# Mutating a nanobody against pyruvate carboxylase subunit B

The target is pyruvate carboxylase subunit B, possibly just one domain of it.

Target sequence: MTKENGNEIAVKSTMPGIIIKIMVKVGEKVNEGDVTAILESMKMENDVKSPISGKVTRIFVKEDDTVNLDDILMIIKS

Starting nanobody, numbered sequentially along the chain: EVQLVESGGGLVQAGGSLRLSCVASGITVSTSALAWYRQPPGNERDWVATIHKDKAYYADSVKGRFTVSRDNAKNTLYLQMNSLEPEDTATYYCWDYDNNIWGQGTLVTVSS

Structure prediction before any mutation:
Amino acid sequence: MTKENGNEIAVKSTMPGIIIKIMVKVGEKVNEGDVTAILESMKMENDVKSPISGKVTRIFVKEDDTVNLDDILMIIKS
Amino acid sequence: EVQLVESGGGLVQAGGSLRLSCVASGITVSTSALAWYRQPPGNERDWVATIHKDKAYYADSVKGRFTVSRDNAKNTLYLQMNSLEPEDTATYYCWDYDNNIWGQGTLVTVSS
């Protein structure tokens, strides 16, 4: 049995890389499309954008962390 | 169709232990982004733990007492809960981040 009781959405890395900057803090409200983190991949900076409007509830990464494709970076509750 | 079914809840004395199970179908637990959440009576659902790939993350309130794990052969997510406290009383749910699917929940009651 499944039911949709909340919007606990994982923001995942879209590529392997290094976290250059975390643009948000726990407790902060964000809109869909807001830049949440900046990722360096192959010497290019890439924005990691929020997939939904909501509040940042957890951040699992910090600056200089190495991440792989689909690693969870943070959780947004909408 | 994706389904998550929790079990293993019950009544336990403070200081005791329980292991919760979340049996999955329609997904592969070993590669899925999965979490445990809990909802104390009369309160909002709170994050407990997340597991994805080789990484696991825990809420501060449970760190050191709870352990999330998987059994890939049984396609099952586990939550080992040790040193239980009355404030751990809640309905525990497993969550699939990719499919936005909750299980039905399993009730854990910790008595003092």
């Amino acid at each position: 049995m499944t039911k949709e009781n909340g919007n606990e959405i994982a923001v995942k890395s879209t590529m392997p890389g290094i976290i250059i900057k975390i643009m948000v803090k726990v407790g902060e409200k964000v809109n869909e499309g807001d830049v949440t983190a900046i990722l360096e991949s192959m010497k290019m900076e890439n924005d990691v954008k929020s997939p939904i409007s909501g509040k940042v509830t957890r951040i699992f990464v910090k600056e200089d962390d190495t991440v792989n494709l689909d690693d969870i970076l943070m959780i947004i509750k909408s | 169709e994706v389904q998550l079914v929790e079990s293993g809840g019950g009544l336990v004395q403070a200081g005791g232990s329980l292991r919760l199970s979340c049996v999955a179908s329609g997904i592969t637990v070993s590669t899925s982004a999965l979490a445990w959440y809990r909802q104390p009576p009369g309160n909002e659902r709170d994050w407990v733990a997340t597991i994805h790939k080789d990484k696991a993350y825990y809420a501060d309130s449970v760190k050191g007492r709870f352990t999330v794990s998987r059994d890939n052969a049984k396609n099952t997510l586990y939550l080992q809960m040790n040193s239980l406290e009355p404030e751990d009383t809640a309905t525990y749910y497993c969550w699939d981040y990719d499919n936005n699917i909750w299980g039905q929940g399993t009730l854990v009651t910790v008595s003092s």

All structures and outcomes here come from computational prediction, and none was measured.

## 1. K55D and Y57L

In the nanobody's CDR2, K55 formed a salt bridge with target D71, and Y57 rested on target F60. With K55D and Y57L, computed binding went down sharply, and the starting design remained the baseline. No reliable complex emerged. Charge repulsion from D71 and the loss of an aromatic partner for F60 were both plausible causes.

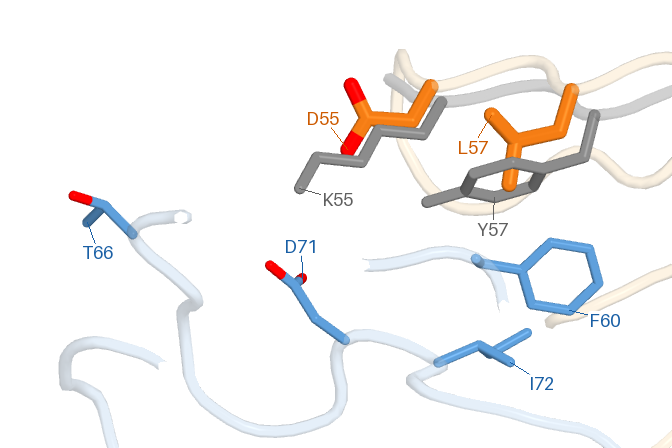
Y57L and K55D near target F60 and D71, with old side chains gray, new ones orange and target residues blue. Here and below, any dashes link polar atoms that lie close in one sampled model; the text follows the consensus of the predictions, so the two can differ.

## 2. T50G

T50G removed a CDR2 side chain that lay against target F60. The variant ranked far lower and could not be placed with confidence. Glycine probably left a gap beside the ring or loosened the nanobody's backbone.

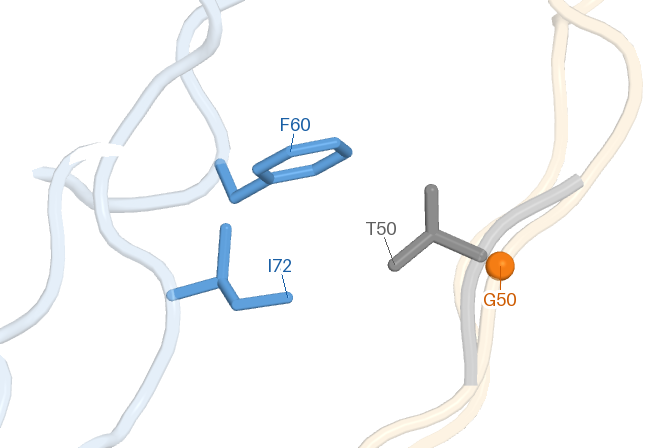
T50G beside target F60 and I72.

## 3. H52D and W95Y

H52 in CDR2 touched target D70 and I72 and hydrogen-bonded to the D70 backbone. W95 in CDR3 lay against target E8 and bonded to its backbone. Carrying H52D and W95Y, the variant was expected to be a stronger binder and became the baseline.

Y95 preserved both E8 interactions. D52 bonded to the I72 backbone instead, and nanobody A33 also reached I72. A closer fit there may have outweighed the like charge of nearby target D71, though neither mutation was tested alone.

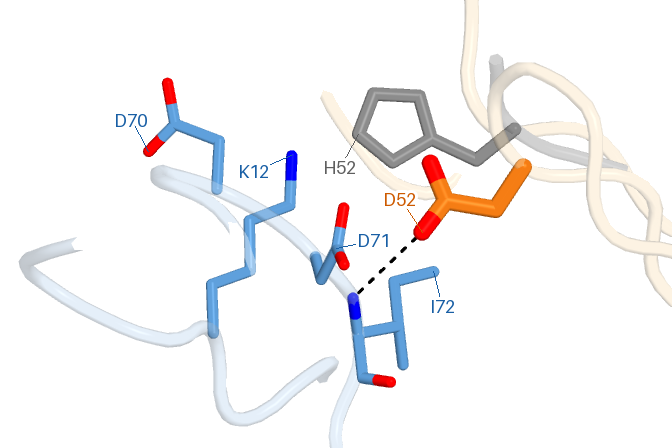
H52D among target D70, D71 and I72.

## 4. A33E and D98N

A33E altered the CDR1 residue touching target I72, while D98N neutralized the CDR3 partner in a salt bridge with target K12. Predicted binding fell steeply. The model found no dependable arrangement, perhaps because a charged glutamate suited the hydrophobic I72 poorly.

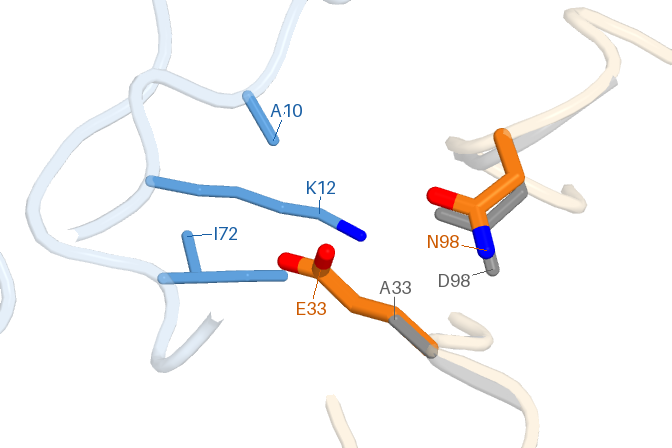
A33E and D98N, overlaid on the earlier design's pose, near target K12 and I72.

## 5. D98N and I101L

D98N again changed the partner of target K12, now alongside I101L at a CDR3 position without steady target contact. The ranking was essentially unchanged, and the baseline stayed.

N98 hydrogen-bonded to K12, while L101 remained unengaged. A neutral polar partner apparently sufficed for this lysine, which cast suspicion on A33E in the previous variant.

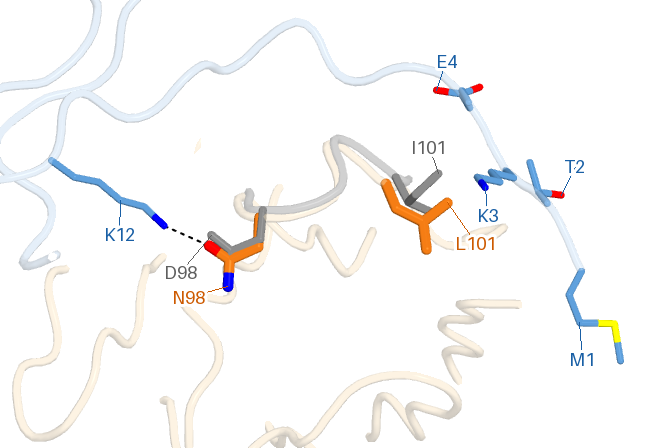
D98N and I101L with target K12 and M1 through E4.

## 6. D52E and D98G

D52E lengthened the side chain that bonded to the target's I72 backbone, and D98G deleted the one paired with target K12. This variant was expected to be a much weaker binder. Its placement was uncertain, so disruption at I72 could not be separated from the loss of K12's partner.

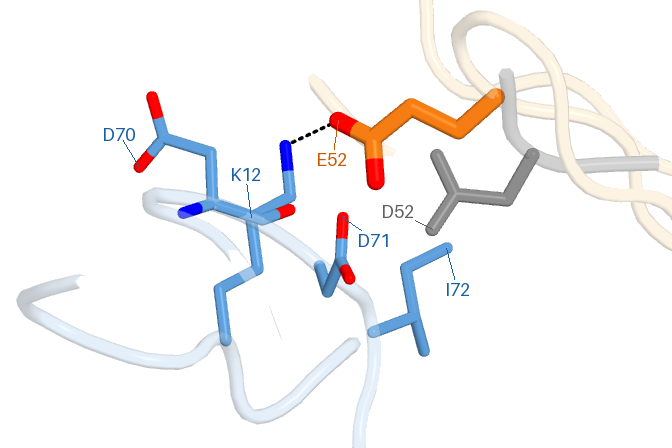
D52E near target D70, D71 and I72.

## 7. T50Q and K53R

T50 touched target F60, while K53 in CDR2 bonded to the target's L69 backbone and formed a salt bridge with its D71. Together, T50Q and K53R ranked far below the baseline.

Yet Q50 still met F60, and R53 kept both interactions while adding contact and a backbone hydrogen bond with target D70. The contacts did not explain the drop.

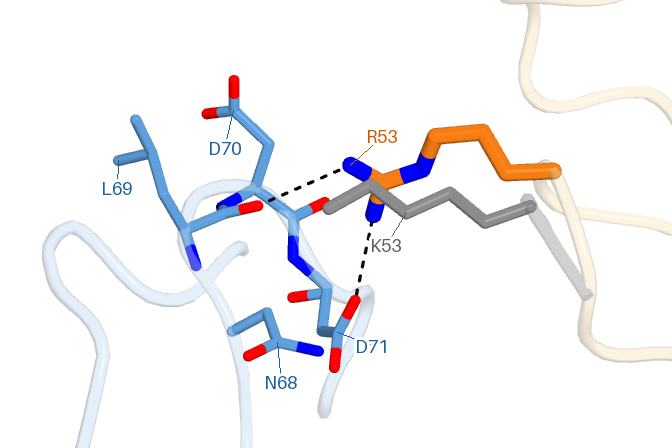
K53R beside target L69, D70 and D71.

## 8. D52E and K55R

D52E and K55R enlarged two residues near target D71, one bonded to the target's I72 backbone and the other paired with D71 itself. Computed binding went down a long way.

Both interactions survived, and both new side chains pressed against D71. Bringing the acidic E52 into contact with another acid may have been costly, although K55R could also have contributed.

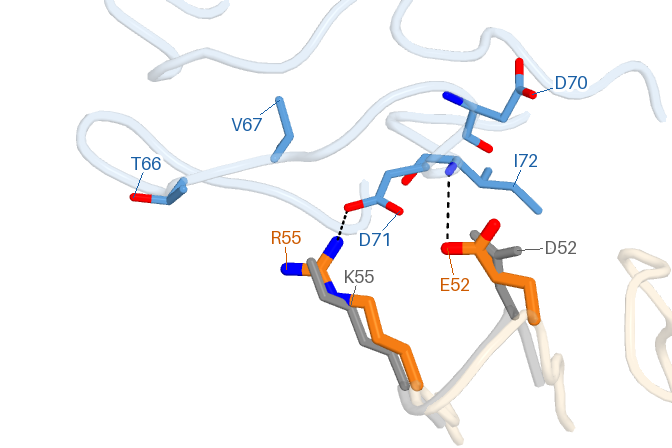
D52E and K55R around target D71 and I72.

## 9. T31K and Y57W

T31K changed a CDR1 residue with no lasting target contact, and Y57W enlarged the ring lying on target F60. The variant ranked higher and was adopted as the baseline.

W57 spanned target F60 and I72 and hydrogen-bonded to the F60 backbone, while K31 made no steady contact. Nanobody A33 lost I72, and K55 lost its salt bridge. Tryptophan's broad ring and hydrogen-bond donor offered the likeliest explanation, though Y57W was not isolated.

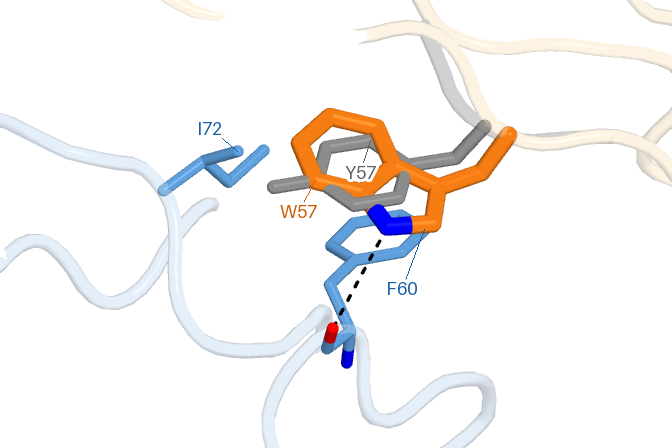
Y57W with target F60 and I72.

## 10. K53R and Y95R

K53R replaced the lysine holding target L69 and D71, and Y95R replaced the ring against target E8. A much weaker binder was predicted, with no trustworthy binding geometry. Arginine might have seemed a match for E8, but it could have lacked the shape that tyrosine and tryptophan supplied. K53R may have shared the blame.

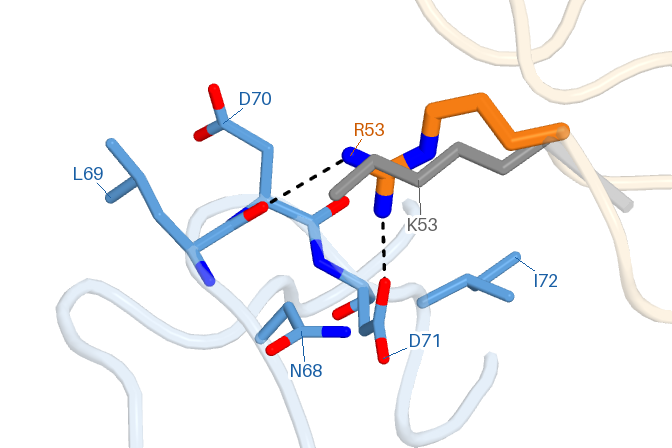
K53R near target L69, D70 and D71.

## 11. T50F and W57Y

T50F put a ring at a position touching target F60, while W57Y reverted the residue spanning target F60 and I72. The pair ranked much lower.

F50 reached both hydrophobic residues, but Y57 touched only F60, without the backbone bond. Nanobody D52 also lost its bond to I72. The added hydrophobic contact apparently could not replace those hydrogen bonds.

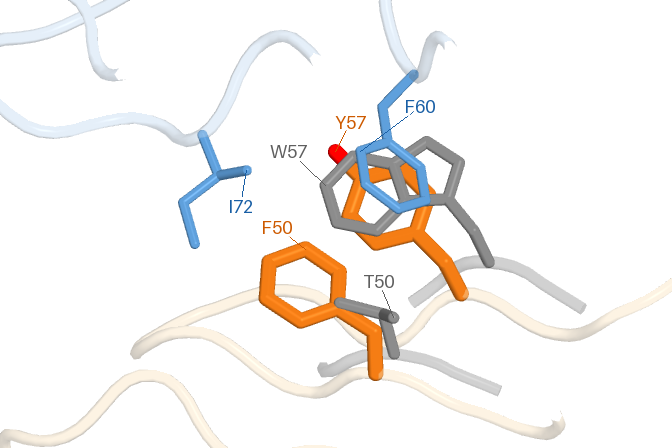
T50F and W57Y against target F60 and I72.

## 12. A33I and Y97H

Nanobody A33 only grazed target K12, whereas Y97 in CDR3 covered target E8, A10, I72 and I75. With A33I and Y97H, computed binding dropped heavily.

I33 contacted K12 and I72. H97 kept E8 and I75 and bonded to the E8 backbone, but lost A10 and I72. The smaller, more polar ring probably covered this largely hydrophobic patch less well, though crowding by I33 was also possible.

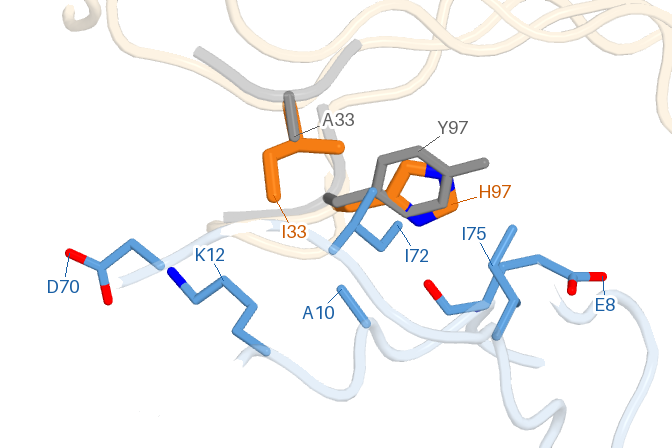
Y97H and A33I among target E8, A10, K12, I72 and I75.

## 13. N100P

N100P changed a CDR3 residue that leaned on target N7. Computed binding went up, making this variant the new baseline.

P100 sat against target G6, with a hydrogen bond between their backbones. Elsewhere, nanobody R45 gained a salt bridge with target E4, Y95 reached target G6, and I101 met target K3. Proline may have stiffened CDR3 in a shape that suited the target's N-terminal loop.

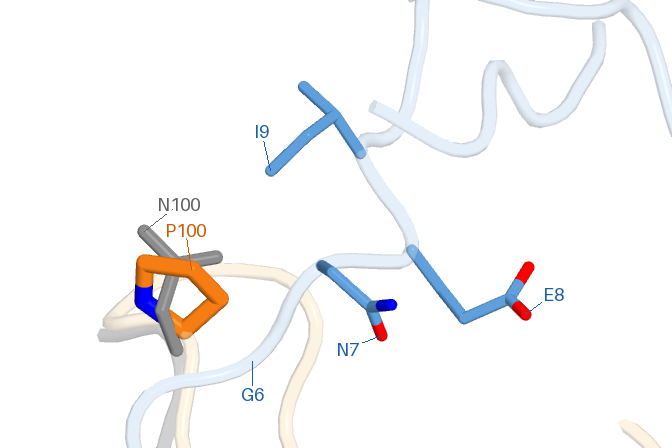
N100P beside target G6, N7 and E8.

## 14. Y97R

Y97R alone replaced the ring covering target E8, A10, I72 and I75. The variant was expected to be a far weaker binder, and its position on the target was unresolved. A flexible, charged side chain probably suited this mostly nonpolar surface badly, even with E8 nearby.

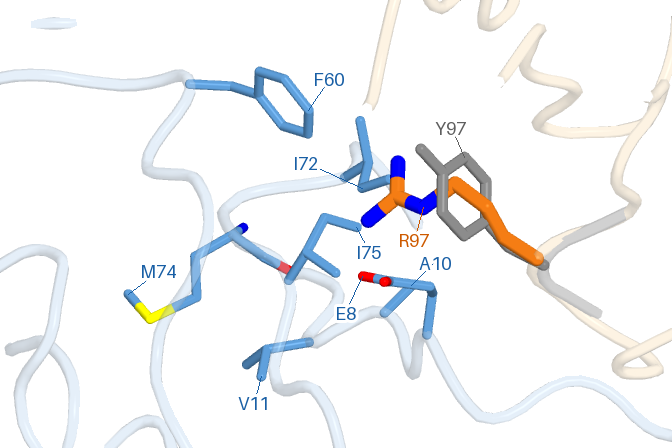
Y97R, superimposed on the earlier design's pose, near target E8, A10, I72 and I75.

## 15. D52M and Y95K

D52 was bonded to the target's I72 backbone, and Y95 touched target G6 and E8. Introducing D52M and Y95K sent the ranking far lower.

The nanobody shifted, leaving M52 against target D70 and K95 bonded to target N7. The R45 salt bridge and P100's hold on G6 disappeared. Giving up two backbone hydrogen bonds to the target at once probably unseated the interface.

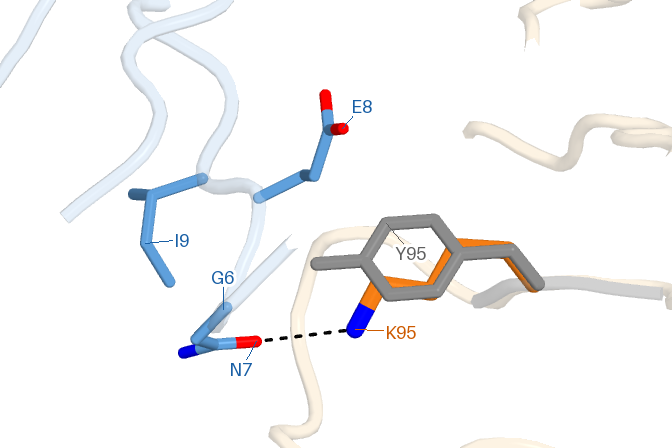
Y95K near target G6, N7 and E8.

## 16. K53R and D98Y

K53R altered the partner of target L69 and D71, and D98Y altered that of target K12. This variant was predicted to be a weaker binder.

R53 retained lysine's interactions. Y98 lay against K12 and bonded to the target's D70 backbone, but formed no salt bridge. Since neutral N98 had been tolerated, lost charge alone seemed an insufficient reason, and either larger side chain may have fitted less well.

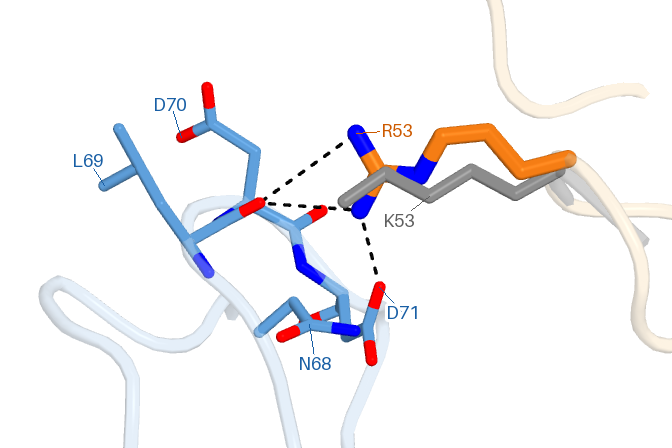
K53R with target L69, D70 and D71.

## 17. D52Y and W57V

D52Y enlarged the residue bonded to the target's I72 backbone, while W57V shrank the one bridging target F60 and I72. Computed binding went down markedly.

Y52 kept the bond and touched target D71, but V57 retained only side-by-side contact with F60, losing I72 and the backbone bond. New salt bridges from nanobody E1 to target K3 and from K55 to D71 did not compensate. Losing tryptophan's reach was a plausible cause, as was bulk at position 52.

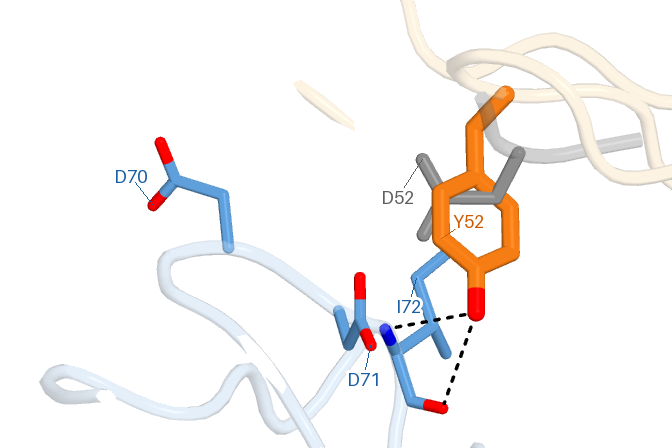
D52Y near target D70, D71 and I72.

## The final design

The best design was variant 13, which carried T31K, H52D, Y57W, W95Y and N100P. It ranked far higher than the start, with a confidently predicted interface.

Final sequence: EVQLVESGGGLVQAGGSLRLSCVASGITVSKSALAWYRQPPGNERDWVATIDKDKAWYADSVKGRFTVSRDNAKNTLYLQMNSLEPEDTATYYCYDYDNPIWGQGTLVTVSS

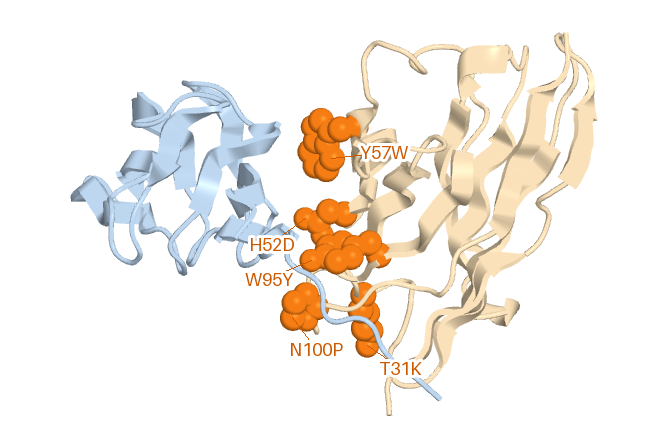
The whole final complex, with the target pale blue, the nanobody pale orange and side chains that differ from the start as orange spheres.

## What the predictions favor

Across the target's hydrophobic F60, I72 and I75, the predictions favor aromatic cover from nanobody W47, W57 and Y97, with a small threonine at position 50. Along the target's N-terminal stretch, they favor Y95 against E8, supported by framework Y37 and W102, and proline at 100 beside G6.

At the polar edges, the preferred nanobody residues are a short aspartate at 52 for the target's I72 backbone, lysine at 53 for its L69 and D71, and aspartate or asparagine at 98 for its K12. Framework R45 pairs with target E4.

The clearest mutations to avoid are T50G and Y97R, each heavily penalized alone. Paired mutations also argue, less directly, against larger residues at 33, 50, 52 and 53, smaller ones at 57, and positive charges at 95. Extra contacts often accompanied a lower ranking, so the predictions favor preserving aromatic fit and backbone hydrogen bonds over simply adding bulk or charge.